Design review of a minibinder against a DUF2693 domain-containing protein

The target is a DUF2693 domain-containing protein.

Target sequence: MAIENRNQLSEIMNLAWQMVKRNGYTMSEALKVAWTNIKLLALLQKKIVEFYFKKTDGTLRQAFGTLKEGLIGEVKGTGRNLNDNLQVYWDTEKEEYRCFKKCNLVRFSK

Starting binder sequence: SSLEEAKRNVARAKREFEDLKVTAAEVRAEVVEEYEELKRKDPSEEELEDFRQQVIDNFDILDRMIRFSEERVRAAERALAAQ

Co-folded model of the target and the binder:
Amino acid sequence: MAIENRNQLSEIMNLAWQMVKRNGYTMSEALKVAWTNIKLLALLQKKIVEFYFKKTDGTLRQAFGTLKEGLIGEVKGTGRNLNDNLQVYWDTEKEEYRCFKKCNLVRFSK
Amino acid sequence: SSLEEAKRNVARAKREFEDLKVTAAEVRAEVVEEYEELKRKDPSEEELEDFRQQVIDNFDILDRMIRFSEERVRAAERALAAQ
């Protein structure tokens, strides 16, 4: 999946650096996780994606989510910006918006 | 001991530097594959130029990360030498 604009490249560096500073990641770990997040975000705009993130107890949580218009539910009164460390998605199983910490993303299915 | 801790810090920094170089190479390879995919879609000249600029920017970021990690190795080596 292609990177869609230059802001995504700047976001990769910023996200990786925050993970090194705040989450104790090595630079390699941070780069892997940041890259995975940017690619997941691009896919979420296009379809429902299966992805996995770590819970606080270290186990994996499977999610099926999307941000594609036409696949999301209507969200009333939600005009505020989210924290840059959180990724919001429409959870198709729960039928509600949920989020996860970007530093906890593990992988996704194409 | 302080000396043994300094030696462990150098080994760790070197391992992290090598791991970063491997990961960066994987990212570069993925970017190349994306370029080949773009070419198969018969892109406009503007699309090709935008992609080329993204590659330049992305690789510059990777190079900066690698240089930063290398400096961490050099700093650890200086701390060991000061023991």
């Amino acid at each position: 999946m292609a990177i869609e604009n230059r802001n995504q490249l700047s976001e990769i560096m910023n996200l990786a650096w925050q993970m090194v500073k705040r989450n104790g990641y090595t630079m390699s770990e941070a780069l892997k996780v940041a890259w995975t997040n940017i690619k997941l975000l691009a896919l979420l705009q296009k379809k429902i994606v299966e992805f996995y993130f770590k819970k606080t107890d270290g186990t994996l949580r499977q999610a099926f989510g999307t941000l594609k218009e036409g696949l999301i539910g209507e969200v009333k009164g939600t005009g505020r910006n989210l924290n840059d460390n959180l990724q919001v998605y429409w959870d198709t199983e729960k039928e509600e918006y949920r989020c996860f910490k970007k530093c906890n993303l593990v992988r996704f299915s194409k | 001991s302080s000396l043994e801790e300094a030696k462990r810090n150098v080994a760790r920094a070197k391992r992290e530097f090598e791991d970063l170089k491997v990961t960066a190479a994987e990212v570069r390879a993925e970017v190349v594959e994306e370029y080949e995919e773009l070419k198969r879609k018969d892109p406009s000249e503007e699309e090709l130029e935008d992609f080329r600029q993204q590659v330049i920017d992305n690789f510059d970021i990777l190079d900066r990360m690698i240089r930063f990690s290398e400096e961490r190795v050099r700093a650890a080596e200086r701390a060991l030498a000061a023991q």

All structures here are computed, so every effect on binding is a prediction rather than a measurement.

Step 1 changes the binder's Glu30 to Ile, Glu34 to Tyr and Gln53 to Trp. The predicted effect is a looser hold on the target. In the starting design, Glu30 packs against and hydrogen-bonds to target Trp35, both glutamates form salt bridges with target Lys39, and Gln53 rests on target Arg6. The variant cannot be placed reliably, but losing those polar pairings is a plausible cost. The starting design remains the current lead.

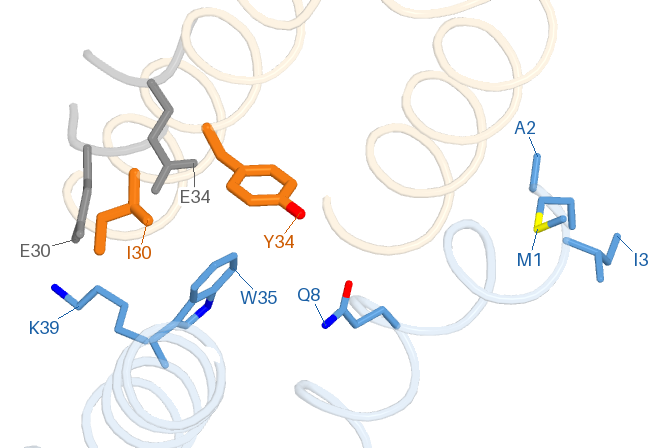
Glu34 to Tyr and Glu30 to Ile, with old side chains gray, new ones orange, and target residues, including Trp35 and Lys39, blue. Throughout, dashed lines are the polar contacts of just the one model drawn; the text counts only contacts that most of the models share.

In step 2, mutating Glu16 to Ser, Val27 to Glu and Ile61 to Met weakens predicted binding. The original residues lie against target Thr26, Trp35, and Leu9 and Met13, respectively. No dependable pose emerges for the variant, though a charged carboxylate is probably a poor substitute for valine against a tryptophan ring.

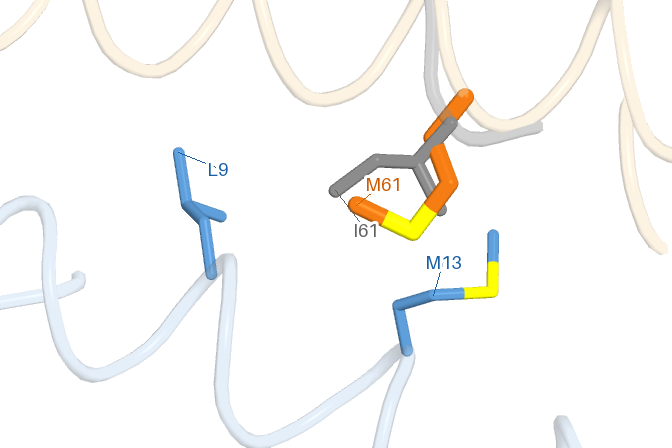
Ile61 to Met beside target Leu9 and Met13, with the variant laid onto the earlier pose.

Step 3 mutates Asp50 to Met and Gln54 to Phe, and I'd call the pair a big winner for predicted binding. Gln54, on the binder's second helix, only grazes target Ile3, Asn5 and Leu9, whereas Phe54 packs against target Trp35 and Ile38. Position 50 makes no steady contact before or after, so an aromatic ring covering nonpolar surface is the likelier explanation, although neither mutation is tested alone. Elsewhere, binder Leu20 gains contact with target Leu31, and binder Glu34 loses its salt bridge to target Lys39. Both mutations carry forward in the current lead.

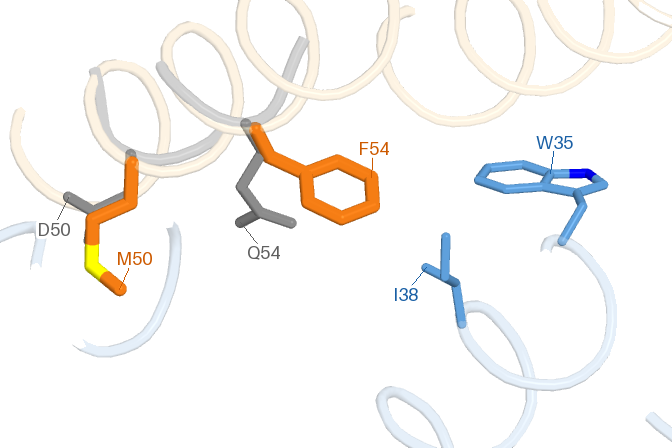
Gln54 to Phe and Asp50 to Met with target Trp35 and Ile38, the old binder laid onto the new pose.

Step 4 brings Thr23 to Ile, Ala24 to Val and Asp60 to Phe. Judged against the current lead, this variant's modeled hold is far looser. Thr23, on the first helix, hydrogen-bonds to target Ser28 and packs against target Leu31 and Lys32. Ala24 just brushes that leucine, and Asp60 has no steady contact. The new contacts are uncertain, but isoleucine lacks threonine's hydroxyl, which may contribute.

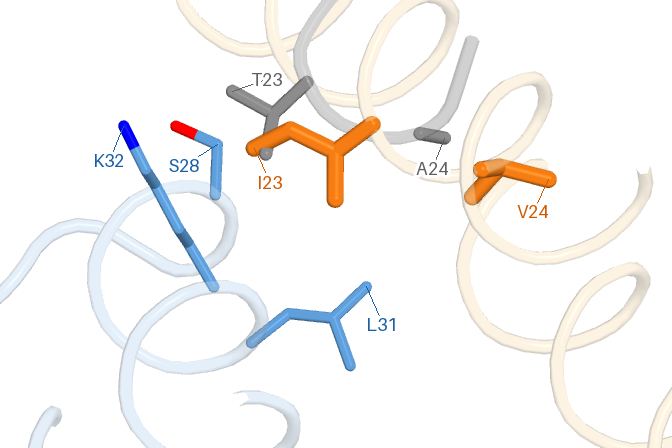
Thr23 to Ile and Ala24 to Val near target Ser28, Leu31 and Lys32.

In step 5, Glu30 to Gln with Arg64 to Val makes a much poorer predicted binder than the current lead. Arg64 has no steady target partner, while Glu30 engages target Trp35 and Lys39. Glutamine can still hydrogen-bond but cannot form a salt bridge, which suggests that the charge matters, though there is no reliable pose to confirm it.

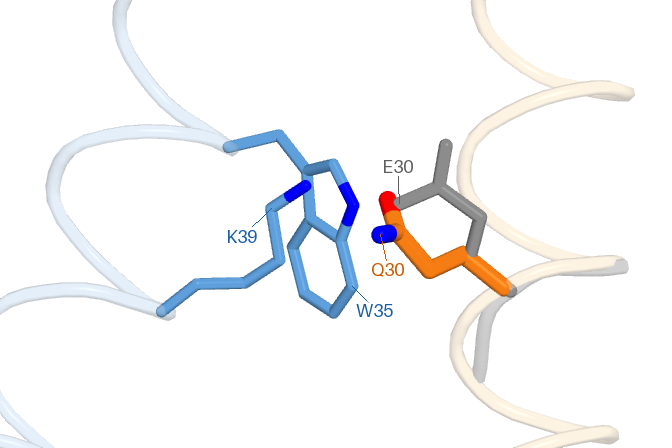
Glu30 to Gln beside target Trp35 and Lys39, overlaid on the earlier pose.

Step 6 changes Leu20 to Glu and Ile61 to Val. The expected effect is a far looser hold. Leu20 sits against target Met27 and Leu31, and Ile61 against target Leu9 and Met13. The variant's placement is unresolved; putting a charge into one nonpolar contact while shortening the side chain at another could undermine both.

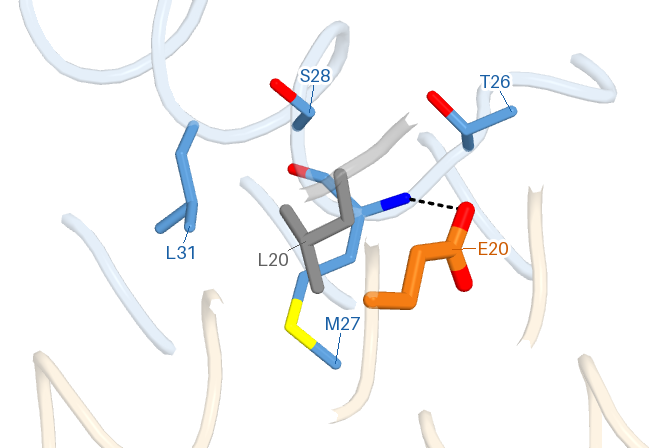
Leu20 to Glu near target Thr26, Met27, Ser28 and Leu31.

In step 7, Asp19 to Thr with Leu20 to Ser greatly weakens predicted binding. Asp19 only skims target Ser28 in the current lead, so suspicion falls more on position 20. No trustworthy pose results, but small, polar serine is unlikely to replace leucine's packing against target Met27 and Leu31.

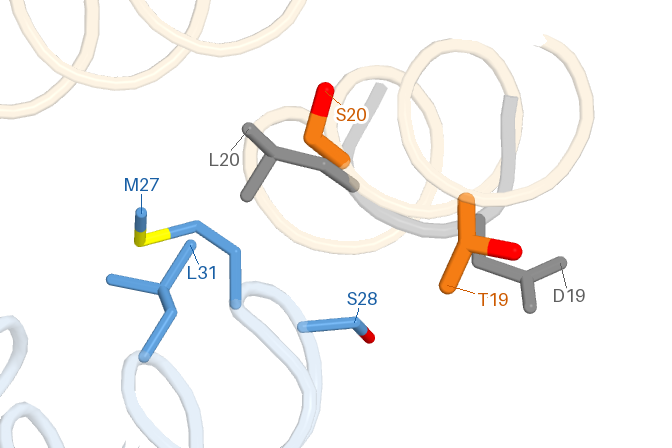
Leu20 to Ser and Asp19 to Thr near target Met27, Ser28 and Leu31, overlaid on the earlier pose.

Step 8 pairs Asp19 to Thr with Glu30 to Arg, which I'd call a heavy loser for predicted binding. Arginine puts a positive charge where Glu30 pairs with target Lys39, so repulsion is a reasonable guess. The variant's contacts are unknown, however, and Thr19, present in this loss and the previous one, cannot be cleared.

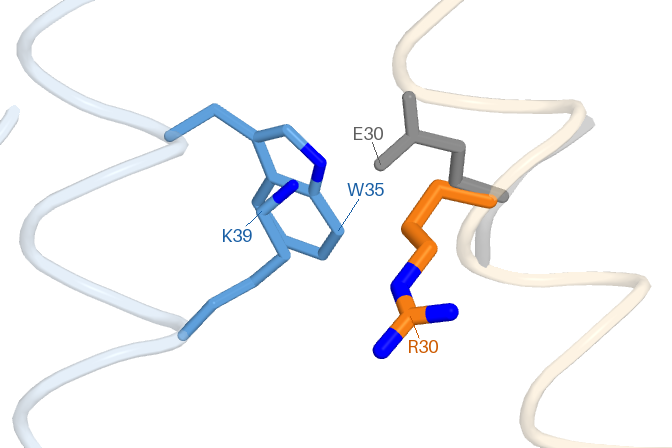
Glu30 to Arg beside target Trp35 and Lys39, overlaid on the earlier pose.

Step 9 combines Thr23 to Val, Val31 to Thr and Met65 to Phe. Against the current lead, its computed hold is much looser. Val23 still packs against target Leu31 and Lys32, but touches target Ser28 without a hydrogen bond. Thr31 hardly reaches target Trp35, which Val31 packs against. Binder Glu30 also loses its hydrogen bond to that tryptophan, and binder Val27 its contact with target Leu31.

Phe65 keeps methionine's contacts with target Met13, Met27 and Leu31 and adds target Ala16, while binder Glu34 regains target Lys39 and binder Asn58 settles against target Trp35. These additions apparently cannot make up for the lost hydrogen bonds and packing.

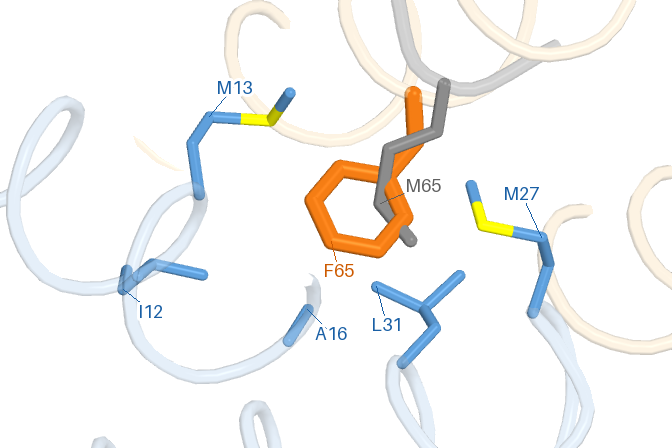
Met65 to Phe among target Ile12, Met13, Ala16, Met27 and Leu31.

In step 10, Ala24 to Leu with Val31 to Leu gives a far poorer predicted binder than the current lead. Ala24 lies at the edge of contact with target Leu31, and binder Val31 already meets target Trp35. The larger leucines may crowd these spots, although the variant has no reliable placement to show it.

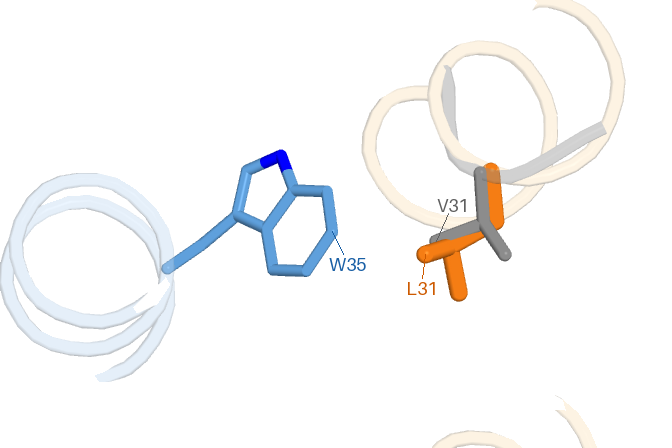
Val31 to Leu beside target Trp35, overlaid on the earlier pose.

Step 11 changes Thr23 to Met, Gln53 to Leu and Ile61 to Tyr. The modeled effect is a much looser hold. Gln53 only brushes target Asn5, making the other sites likelier causes. The new arrangement is uncertain, but methionine gives up the hydroxyl suited to target Ser28, and tyrosine may be too bulky against target Leu9 and Met13.

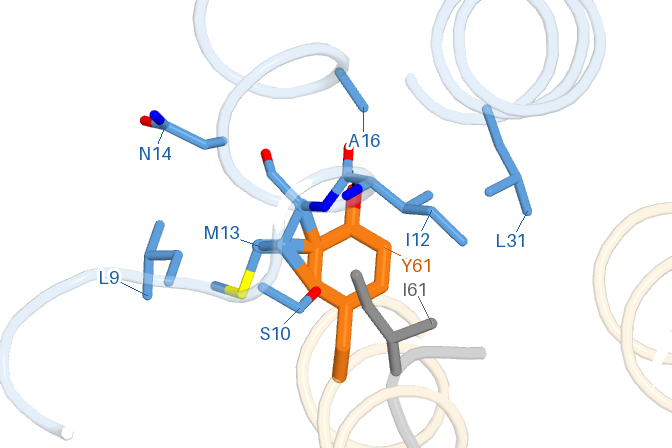
Ile61 to Tyr with nearby target residues, including Leu9, Ile12 and Met13.

In step 12, Leu20 to Ile with Thr23 to Tyr sharply weakens expected binding. Isoleucine branches closer to the backbone than the leucine that fits target Met27 and Leu31. Tyrosine keeps a hydroxyl, but probably holds it too far out to copy threonine's bond to target Ser28. Without a settled pose, both explanations are tentative.

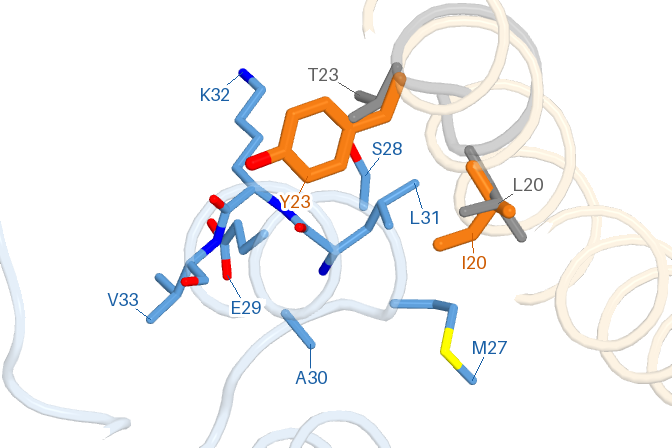
Thr23 to Tyr and Leu20 to Ile along target Met27 through Val33, overlaid on the earlier pose.

Step 13 mutates Val27 to Pro, Glu30 to Phe and Phe54 to Tyr, a set I'd call a major loser for predicted binding. All three original residues touch target Trp35, and their replacements cannot be located with confidence. Proline may distort the first helix, and phenylalanine cannot form a salt bridge with target Lys39, so the result says little about Tyr54 itself.

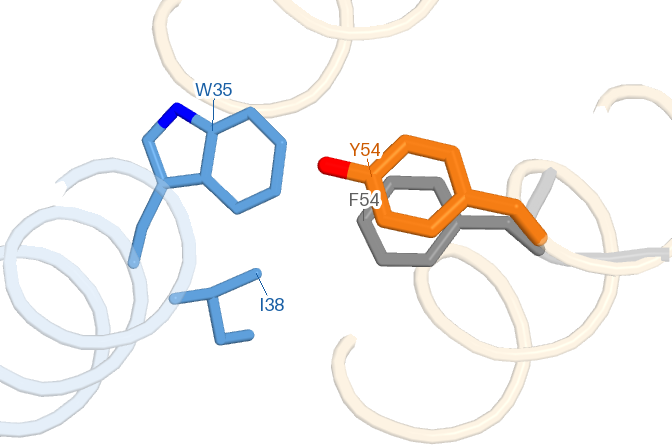
Phe54 to Tyr beside target Trp35 and Ile38, overlaid on the earlier pose.

Step 14 brings Leu38 to Ala, Phe51 to Ala and Asn58 to Leu. Judged against the current lead, this variant's predicted hold is far firmer. Asn58 scarcely meets target Trp35 and Ile38, whereas Leu58 packs against target Leu9 and Trp35. Ala51 touches target Ile3, where Phe51 makes no steady contact, and binder position 38 has none either way. Binder Asp57 gains a salt bridge with target Arg6, while binder Leu20 loses contact with target Leu31.

Leucine plausibly suits this nonpolar patch better than an amide, and the smaller alanines may let the helices settle differently, but their shares cannot be separated. All three mutations join the current lead.

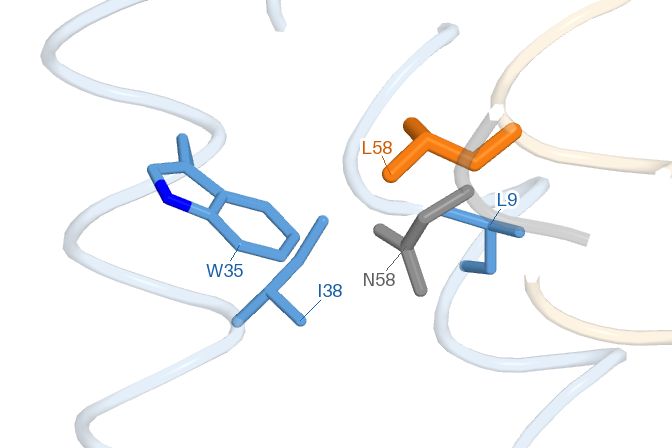
Asn58 to Leu near target Leu9, Trp35 and Ile38.

In step 15, Asp19 to Lys with Glu30 to Tyr makes a much poorer predicted binder relative to the current lead. Asp19 has a backbone hydrogen bond with target Ser28, and Glu30 still engages target Trp35 and Lys39. The variant yields no convincing pose, and forfeiting the salt bridge is again a possible cause.

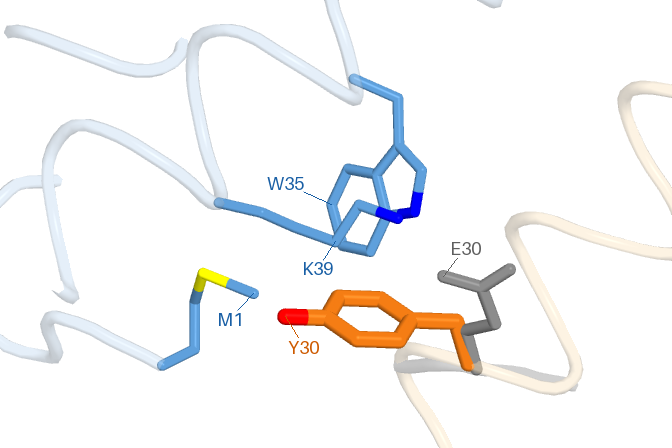
Glu30 to Tyr near target Met1, Trp35 and Lys39, overlaid on the earlier pose.

Step 16 changes Glu30 to Val, Ala51 to Met and Leu62 to Trp. The predicted effect is a far looser hold. Valine cannot reproduce Glu30's polar bonds, and larger side chains may not fit where Ala51 meets target Ile3 and Leu62 meets target Leu31. The variant's placement is too uncertain to distinguish these causes.

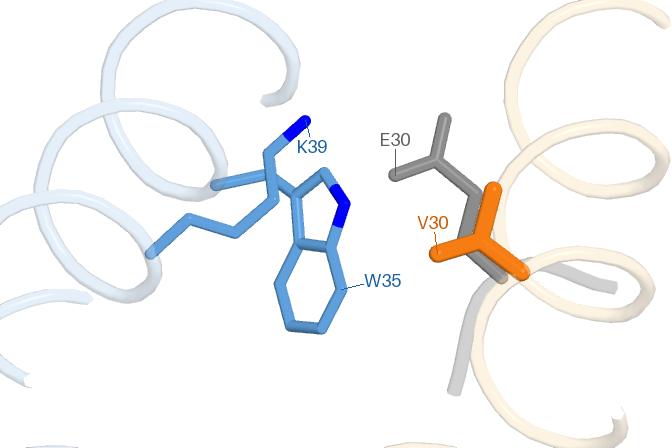
Glu30 to Val beside target Trp35 and Lys39, overlaid on the earlier pose.

The best design overall comes from step 14 and carries Leu38 to Ala, Asp50 to Met, Phe51 to Ala, Gln54 to Phe and Asn58 to Leu. Its interface is modeled with confidence, and its predicted binding is far better than the starting design's.

Final binder sequence: SSLEEAKRNVARAKREFEDLKVTAAEVRAEVVEEYEEAKRKDPSEEELEMARQFVIDLFDILDRMIRFSEERVRAAERALAAQ

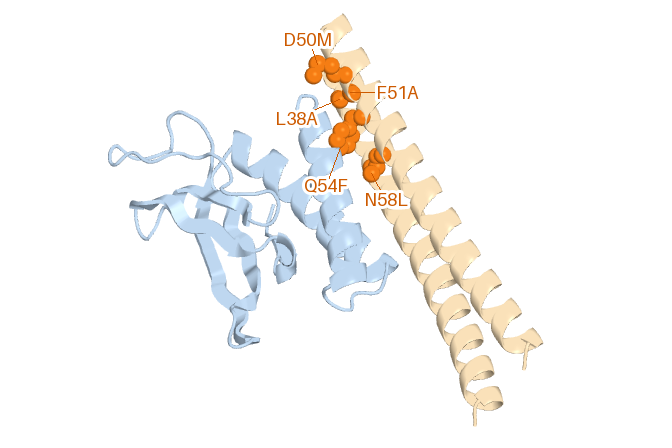
The whole final complex, with the target pale blue, the binder pale orange, and side chains that differ from the start as orange spheres.

The predictions favor a binder that covers target Leu9 and Trp35 with hydrophobic side chains. On the second helix, Phe54 and Leu58 each reach both in the final model, while Met50 and Ala51 meet target Ile3. Binder Ile61, Leu62, Met65 and Phe68 extend this nonpolar face across target Met13, Trp17, Met27 and Leu31, and binder Asp57 supplies an acidic partner for target Arg6.

On the first helix, they favor leucine at 20 against target Met27, threonine at 23 to hydrogen-bond with target Ser28, compact valines at 27 and 31 against target Trp35, and glutamate at 30 to engage both that tryptophan and target Lys39. The salt bridge from binder Glu34 appears dispensable.

Every variant replacing binder Leu20, Thr23, Glu30 or Ile61 fares worse, even with conservative substitutions, though always alongside other mutations. The predictions therefore favor keeping those four, and avoiding polar or charged groups in the nonpolar contacts, extra bulk where side chains already fit, and proline within the helix.